# Mutating a minibinder against a clostridial SprT domain

The binder covers a broad surface of an SprT domain-containing protein from Clostridia, made up of a short strand and several loops rich in arginine and lysine. It is a largely helical chain of 77 residues. All structures and outcomes here come from computational prediction, and none is measured.

Target sequence: MKNTYHDRLEKLMREAIEELHKINIFPAESITGIKANSRAKRRLGCCKRTVNRGVEKFEIEISTILEGETDQRIKEIIHHELLHTCKGCLNHGQKWKSLAARVNHIYGYHIRTTAEIPTLDDGREKPYRYEIRCTKCGNTGYRMKKSKVVKEPGNYRCSKCGGQLSVKEKSFWN

Starting binder: GLSYYDYLKGYDRKLQRRIYREARKYGLDEDDFYIIMDKVMDYIDPDDELDEEESEIMLNYAMRLIKRLAKIVRAEQ

Computed backbone of the complex, before any changes:
Amino acid sequence: MKNTYHDRLEKLMREAIEELHKINIFPAESITGIKANSRAKRRLGCCKRTVNRGVEKFEIEISTILEGETDQRIKEIIHHELLHTCKGCLNHGQKWKSLAARVNHIYGYHIRTTAEIPTLDDGREKPYRYEIRCTKCGNTGYRMKKSKVVKEPGNYRCSKCGGQLSVKEKSFWN
Amino acid sequence: GLSYYDYLKGYDRKLQRRIYREARKYGLDEDDFYIIMDKVMDYIDPDDELDEEESEIMLNYAMRLIKRLAKIVRAEQ
């Protein structure tokens, strides 16, 4: 009746928060807790945000699917959710991606924005006009619109290795 | 969970509604919808406003993901 998955999650979240603090990343102080979720079938983690009368609170949920996984793997998901509590990081925008890249680089995690179902997108017929490529490691991203990262790639770094980015517009015809 | 409003804030809402409707037609739940949207958001940023052609391209992409995810969900049953 002791040493539950919940107790393990609490310990791992404390460790994950300490890891972020060591590299000057500060998740919200208003994180109220972490708990297991047995109802989500495919979602591995969730960051619940509530705002009552201007008071913002967060709660982290981690799927019971992960119970048999390593601490490192579970902390990858915990870090993903903790970063959403950082200022300006509610979605997977450039600030979230930059923080995730720093955490991955320093601690060896594989924090990702995409779903954990790798066959869902087979890479064919990608819907883009602009290709963004890391000049160091070759990691590639795509955009439909001429967004900020496409216009000013020098203000951004590769999410995998921190290298500089280049941009190409998709070729159509001769 | 996290308010899905907050997660999708700033992204094209007309496209979101269209994708949501299609996901529900295939029996996918709200969590499945956000899996689809997470992939879609690899190609657009907050405050991008898609024209009609761009929206159809993104919807067609989302439809491929919806159909594949629906097959996975059926196989789990």

At the start, the binder's N-terminus pairs with the target strand at Cys47. Its second helix runs past target Arg42, Arg43, His92 and Thr114, while its third follows target Leu120, Pro127 and Met144. Each variant mutates the incumbent, meaning the best binder so far, and is compared with it.

## Asp42Leu and Val73Asn

Binder Asp42, in the second helix, hydrogen-bonds through its backbone to target Arg143. Val73, in the third, grazes target Arg42. Introducing Asp42Leu and Val73Asn leaves predicted affinity about the same, and the starting design stays. Leu42 keeps the backbone bond and meets target Thr114, while Asn73 hydrogen-bonds to target Arg42. These added contacts bring no clear net benefit.

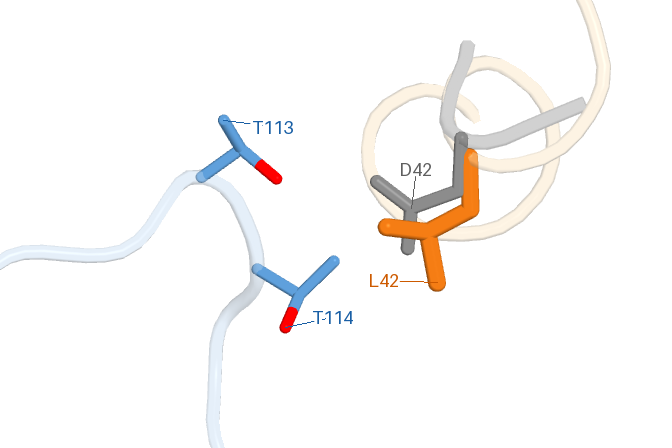
Asp42Leu beside target Thr113 and Thr114, with the old side chain gray, the new one orange and target residues blue. These views use one predicted model apiece and draw its polar contacts as dashes; the text counts only contacts that most of the models share.

## Ser3Tyr

Binder Ser3 lies in the N-terminal strand and has no consistent partner on the target. With Ser3Tyr, the complex is predicted to be about as stable as before, so the incumbent stands. The tyrosine finds no lasting partner either, which probably explains the indifference, although neighboring Leu2 loses contact with target Cys47 and Arg49.

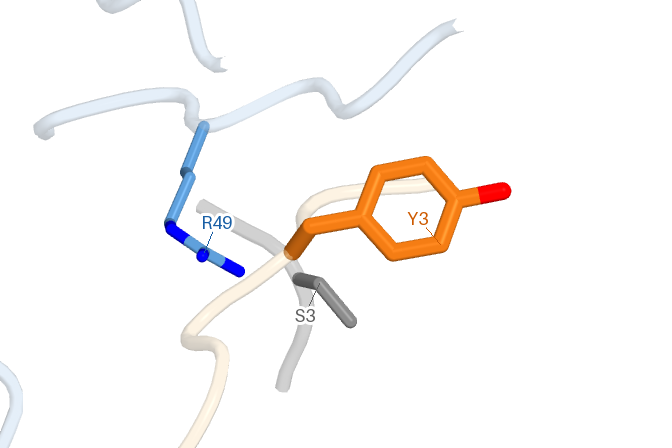
Ser3Tyr with target Arg49.

## Asp32Lys and Ile35Val

In the binder's second helix, Asp32 forms a salt bridge with target Arg42, and Ile35 rests against target Ala115 and Ile117. After Asp32Lys and Ile35Val, the binder is expected to hold the target more loosely than the incumbent does, and both are dropped. Lys32 has no stable contact, and Val35 retains only target Ile117. Reversing a charge beside an arginine and shortening a hydrophobic side chain could each contribute.

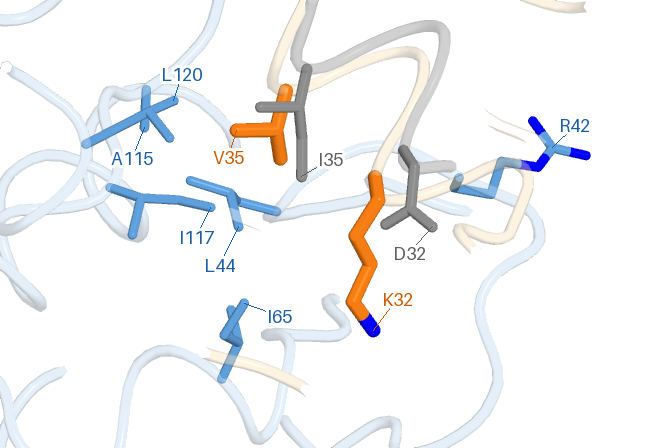
Ile35Val and Asp32Lys with target Arg42, Leu44, Ala115, Ile117 and Leu120.

## Asp42Gln

Binder Asp42 again starts with its backbone bond to target Arg143. Under Asp42Gln, predicted affinity holds steady, and the incumbent is retained. Glutamine preserves that bond, as leucine did. In this pose the position seems tolerant because its contact runs through the main chain.

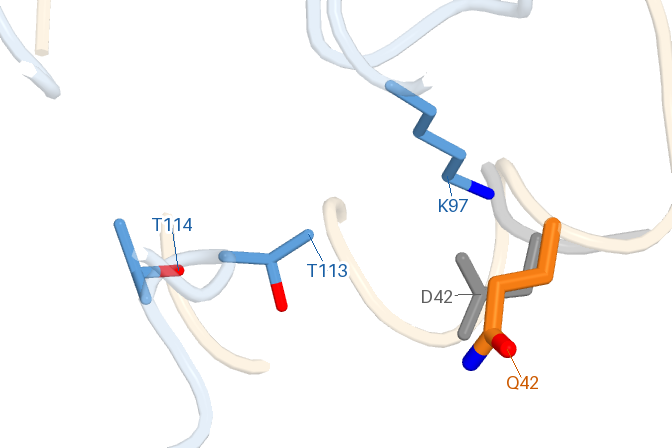
Asp42Gln with target Lys97, Thr113 and Thr114.

## Tyr11Leu and Glu54Trp

Tyr11, in the binder's first helix, touches target Asn91. Glu54, in the third, lies against target Met144 and forms salt bridges with target Arg129 and Lys145. Introducing Tyr11Leu and Glu54Trp raises predicted affinity, and this variant becomes the incumbent.

Leu11 makes no regular contact, while Trp54 gives up the salt bridges and leans on target Met144. The whole binder shifts: Gly1 now hydrogen-bonds to target Cys47 and Glu81, and Ser3 to target Arg43. The gain may come from burying the large ring or from the new pose, and neither mutation can be credited alone.

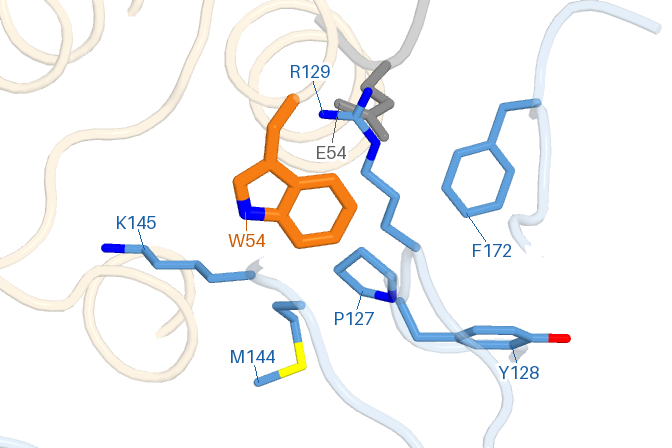
Glu54Trp with target Pro127, Tyr128, Arg129, Met144, Lys145 and Phe172.

## Gly1Gln and Arg68Lys

The backbone of binder Gly1 bonds to target Gly45, Cys47 and Glu81. Arg68, in the third helix, lies against target Leu120 and hydrogen-bonds to its backbone. If the binder acquires Gly1Gln and Arg68Lys, the modelled complex is far less stable, so neither is kept. Gln1 loses the backbone bonds and only brushes target Lys48, while Lys68 touches target Leu120 without the hydrogen bond. The strand pairing may leave little room for a side chain at the first position, but the lysine could also be responsible.

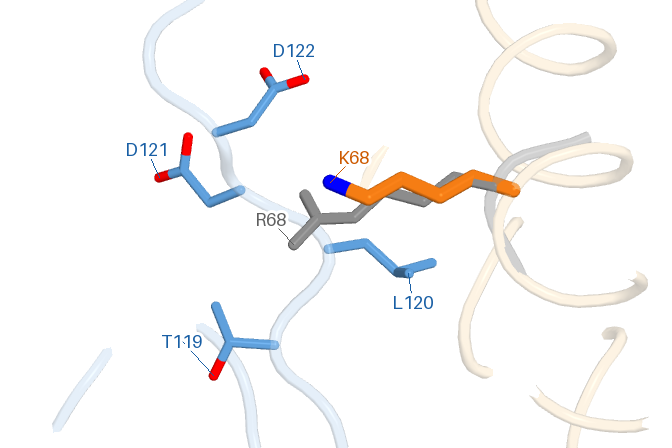
Arg68Lys with target Thr119, Leu120, Asp121 and Asp122.

## Ile35Glu and Glu49Ile

Binder Ile35 now nestles among target Arg42, Arg43 and Glu116, and Glu49, in a loop, only skims target Lys145. After Ile35Glu and Glu49Ile, the predicted hold is far looser than the incumbent's, and the variant is discarded. The binder cannot be placed with confidence, so its new contacts are unknown. A partly buried carboxylate near target Glu116 is a plausible cause, though the two mutations are not separated.

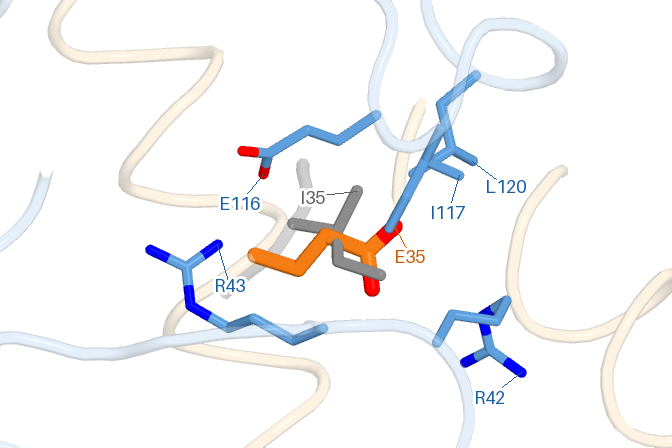
Ile35Glu with target Arg42, Arg43, Glu116, Ile117 and Leu120.

## Glu76Ala

Glu76, near the end of the binder's third helix, forms a salt bridge with target Arg42. Under Glu76Ala, predicted affinity falls sharply, and the glutamate stays. Alanine no longer engages the target, and binder Ser3 and Tyr4 also lose contacts with the target strand. The salt bridge probably helps fix the orientation of the whole binder.

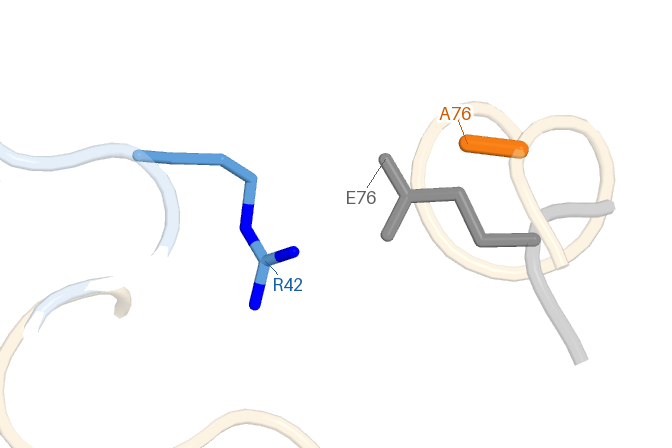
Glu76Ala with target Arg42.

## Tyr34Phe and Arg68Lys

Binder Tyr34, in the second helix, lies against target Arg43, while Arg68 touches and hydrogen-bonds to target Leu120. Introducing Tyr34Phe and Arg68Lys greatly lowers predicted affinity, leaving the incumbent in place. Phe34 still meets target Arg43. Lys68 stays on target Leu120 but bonds to the backbone of Thr119 instead, and binder Gly1 loses its bonds to target Cys47 and Glu81. The local changes look too modest to explain the loss. Suspicion falls on Lys68, shared with an earlier poor variant, but it is never tested alone.

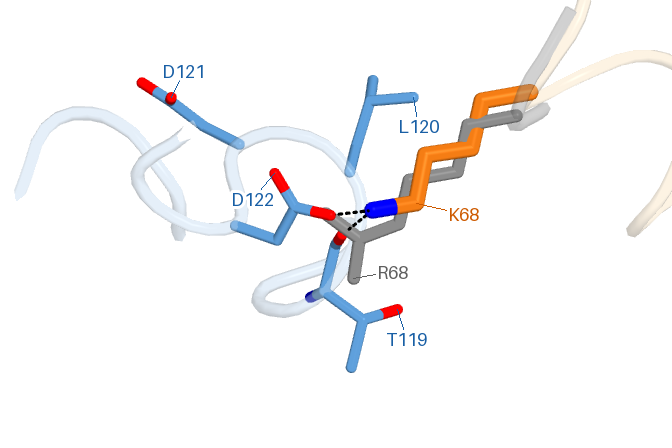
Arg68Lys beside target Thr119, Leu120, Asp121 and Asp122.

## Ile36Val

Ile36, in the binder's second helix, makes marginal contact with target Leu120. With Ile36Val, the complex is expected to be less stable, and the mutation is set aside. Valine loses that contact, and binder Ser3 and Tyr4 lose some of their grip on the target. So faint a contact hardly explains the result, and the isoleucine may instead support the binder's own fold.

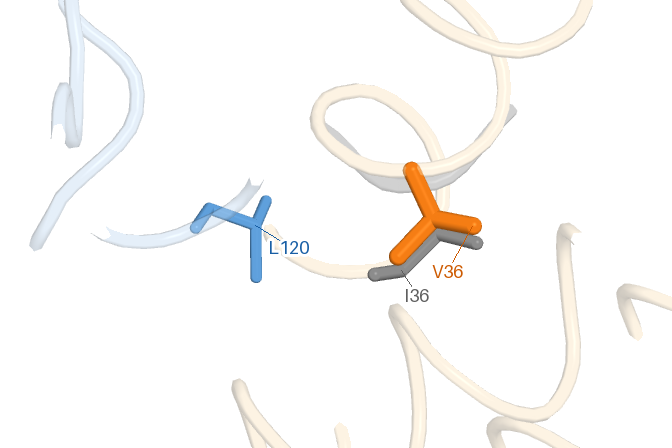
Ile36Val with target Leu120.

## Asp42Gly

In the incumbent's shifted pose, binder Asp42 sits against target His92 and hydrogen-bonds to both its side chain and its backbone. After Asp42Gly, the binder is predicted to hold on far more loosely, and aspartate is retained. No reliable placement emerges. Glycine probably both removes the histidine interaction and weakens the helix. Leucine and glutamine suit a helix better, and they were tolerated in the earlier pose, where this contact was absent.

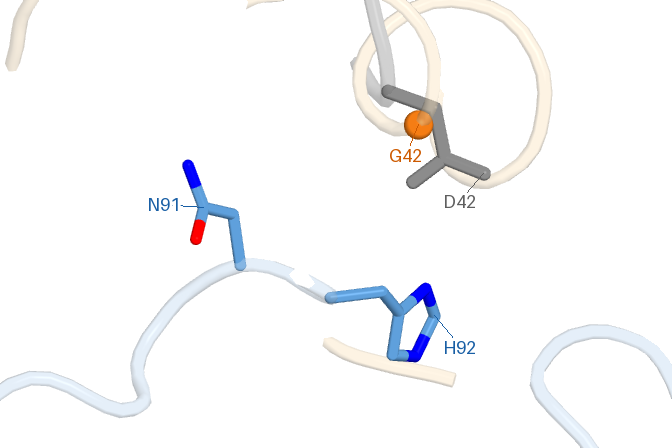
Asp42Gly with target Asn91 and His92.

## Leu50Ile and Tyr61Ser

Binder Leu50, in a loop, lightly touches target Lys145, and Tyr61, in the third helix, covers target Pro127. Under Leu50Ile and Tyr61Ser, computed affinity goes down, so the incumbent stands. Ile50 has no persistent contact, and Ser61 only just reaches target Pro127 and Trp173. Aromatic rings stack well on proline, making the loss of tyrosine the likelier cause, though not a proven one.

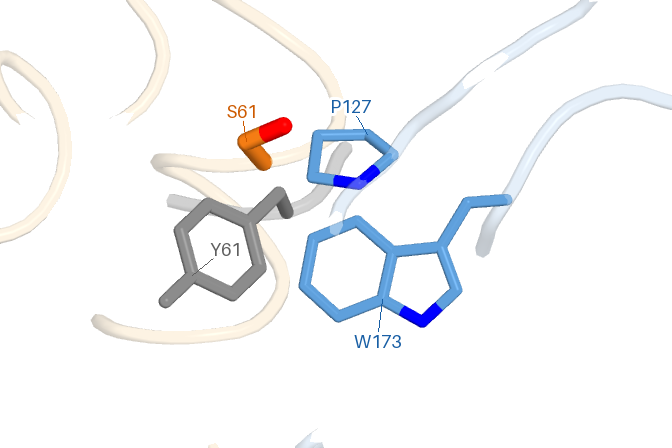
Tyr61Ser with target Pro127 and Trp173.

## Asp45Phe

Asp45, in the loop after the binder's second helix, rests against target Lys145. Introducing Asp45Phe lowers predicted affinity, and it is not carried forward. The ring merely grazes target Tyr142 and Arg143, while binder Asp48 also loses contact with target Lys145. This basic patch seems to suit a small acid better than a ring with nowhere to bury itself.

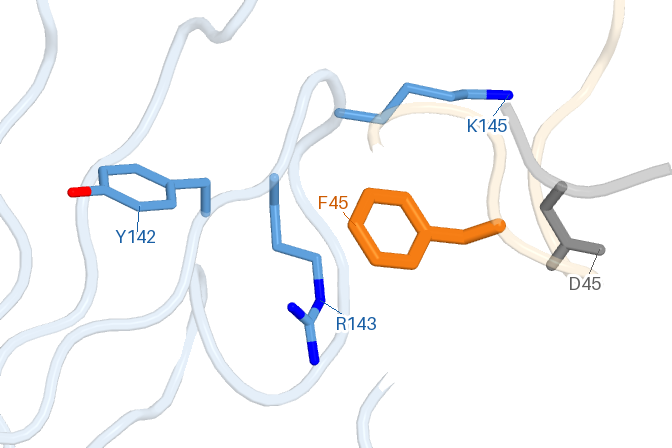
Asp45Phe with target Tyr142, Arg143 and Lys145.

## Arg68Phe

Binder Arg68 still lies against target Leu120 and hydrogen-bonds to its backbone. With Arg68Phe, the complex is predicted to be more stable, and this variant becomes the incumbent. The ring spreads across target Leu120, Asp121 and Asp122. Binder Ile35 also reaches target Leu120, and binder Arg64 gains a salt bridge with target Asp122. Broad nonpolar coverage of this loop apparently outweighs the lost hydrogen bond, which also fits the poor showing of the lysine variants.

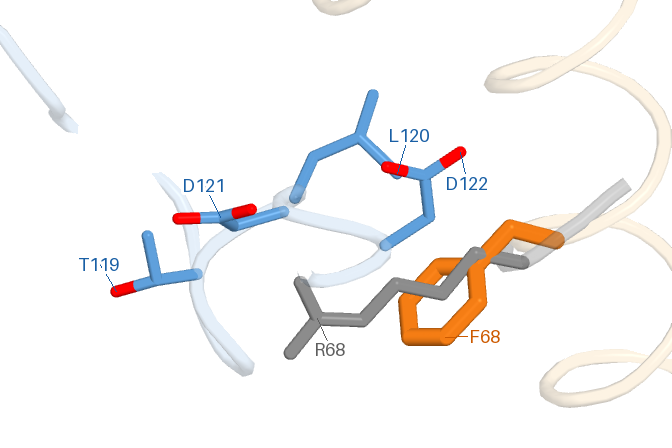
Arg68Phe with target Thr119, Leu120, Asp121 and Asp122.

## Met41Arg and Tyr61His

Binder Met41, in the second helix, bonds through its backbone to target Asn91, and Tyr61 covers target Pro127. After Met41Arg and Tyr61His, the modelled hold is far looser than the incumbent's, and both are dropped. Arg41 touches target Asn91 and hydrogen-bonds to the backbone of target Leu90, while His61 stays on the proline. These contacts do not explain so large a loss. A smaller, more polar ring may cover proline less well, or the new charge may disturb the binder's packing.

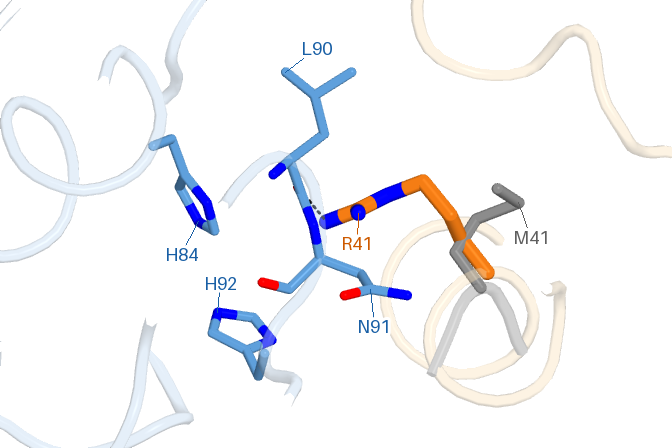
Met41Arg with target His84, Leu90, Asn91 and His92.

## Leu65Tyr and Phe68Asn

Binder Leu65 and Phe68, a helical turn apart, both press on target Leu120, and the ring extends to target Asp121 and Asp122. Under Leu65Tyr and Phe68Asn, predicted affinity drops steeply, so the incumbent is kept. Tyr65 hydrogen-bonds to target Asp121, and Asn68 to the backbone of target Thr119 and Leu120. Both still touch the leucine, but binder Ile35 no longer does. The extra hydrogen bonds seem a poor exchange for a nonpolar enclosure.

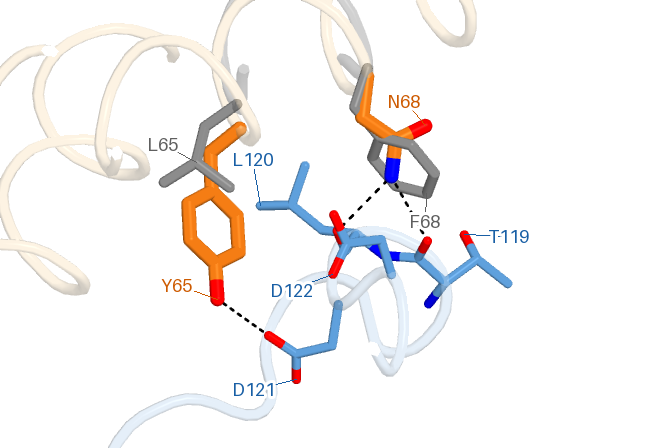
Phe68Asn and Leu65Tyr with target Thr119, Leu120, Asp121 and Asp122.

## Lys39Ile

Lys39, in the binder's second helix, lies along target Leu120 and forms a salt bridge with target Glu116. Introducing Lys39Ile greatly lowers predicted affinity, and the lysine stays. Isoleucine touches target Thr114 and Leu120, but the salt bridge is gone, the pose shifts, and binder Leu2 and Ser3 lose their bonds to target Arg43. Lysine probably fits because it offers a hydrocarbon stem to the leucine and a charged tip to the glutamate.

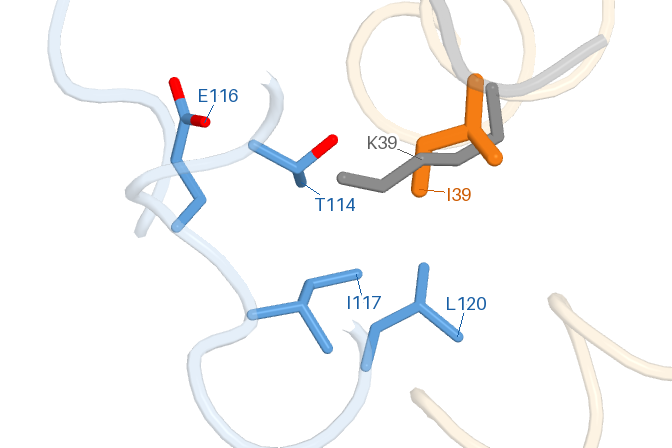
Lys39Ile with target Thr114, Glu116, Ile117 and Leu120.

## The final design

The best design carries Tyr11Leu, Glu54Trp and Arg68Phe. It is predicted to bind far better than the starting design, with a confidently modelled interface in which Trp54 lies against target Tyr128, Arg129 and Phe172.

Final binder: GLSYYDYLKGLDRKLQRRIYREARKYGLDEDDFYIIMDKVMDYIDPDDELDEEWSEIMLNYAMRLIKFLAKIVRAEQ

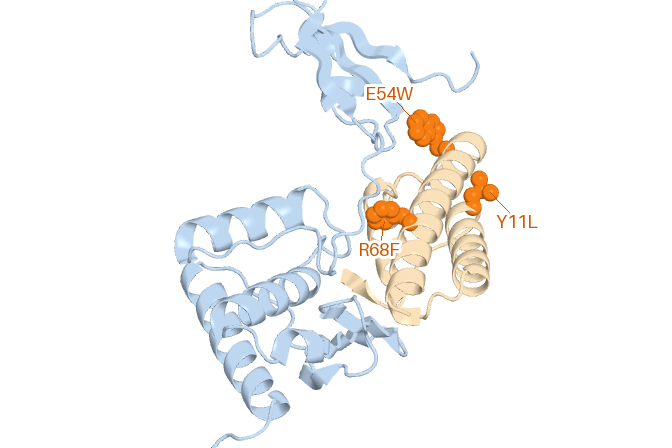
The whole final complex, with the target pale blue, the binder pale orange and the side chains that differ from the start as orange spheres.

## What this target wants

The predictions favor a hydrophobic enclosure around target Leu120, built from binder Ile35, Leu65, Leu69 and especially Phe68. They also favor aromatic residues along the third helix, with Tyr61 over target Pro127 and Trp54 beside target Tyr128, although the evidence for both comes from paired mutations.

Around these patches, the predictions favor specific polar partners: binder Glu76 and probably Asp32 for target Arg42, Lys39 for target Glu116, Asp42 for target His92 and Asp45 near target Lys145. The binder's N-terminus pairs with target Cys47, and glycine appears the safer first residue.

The modelled outcomes argue against replacing those charged residues with nonpolar ones, putting glycine at binder position 42, or shortening Ile36. Variants with lysine or asparagine at binder position 68, or valine or glutamate at 35, also fare poorly, though always alongside another mutation. Near target Leu120, new hydrogen bonds are not predicted to make up for lost hydrophobic cover.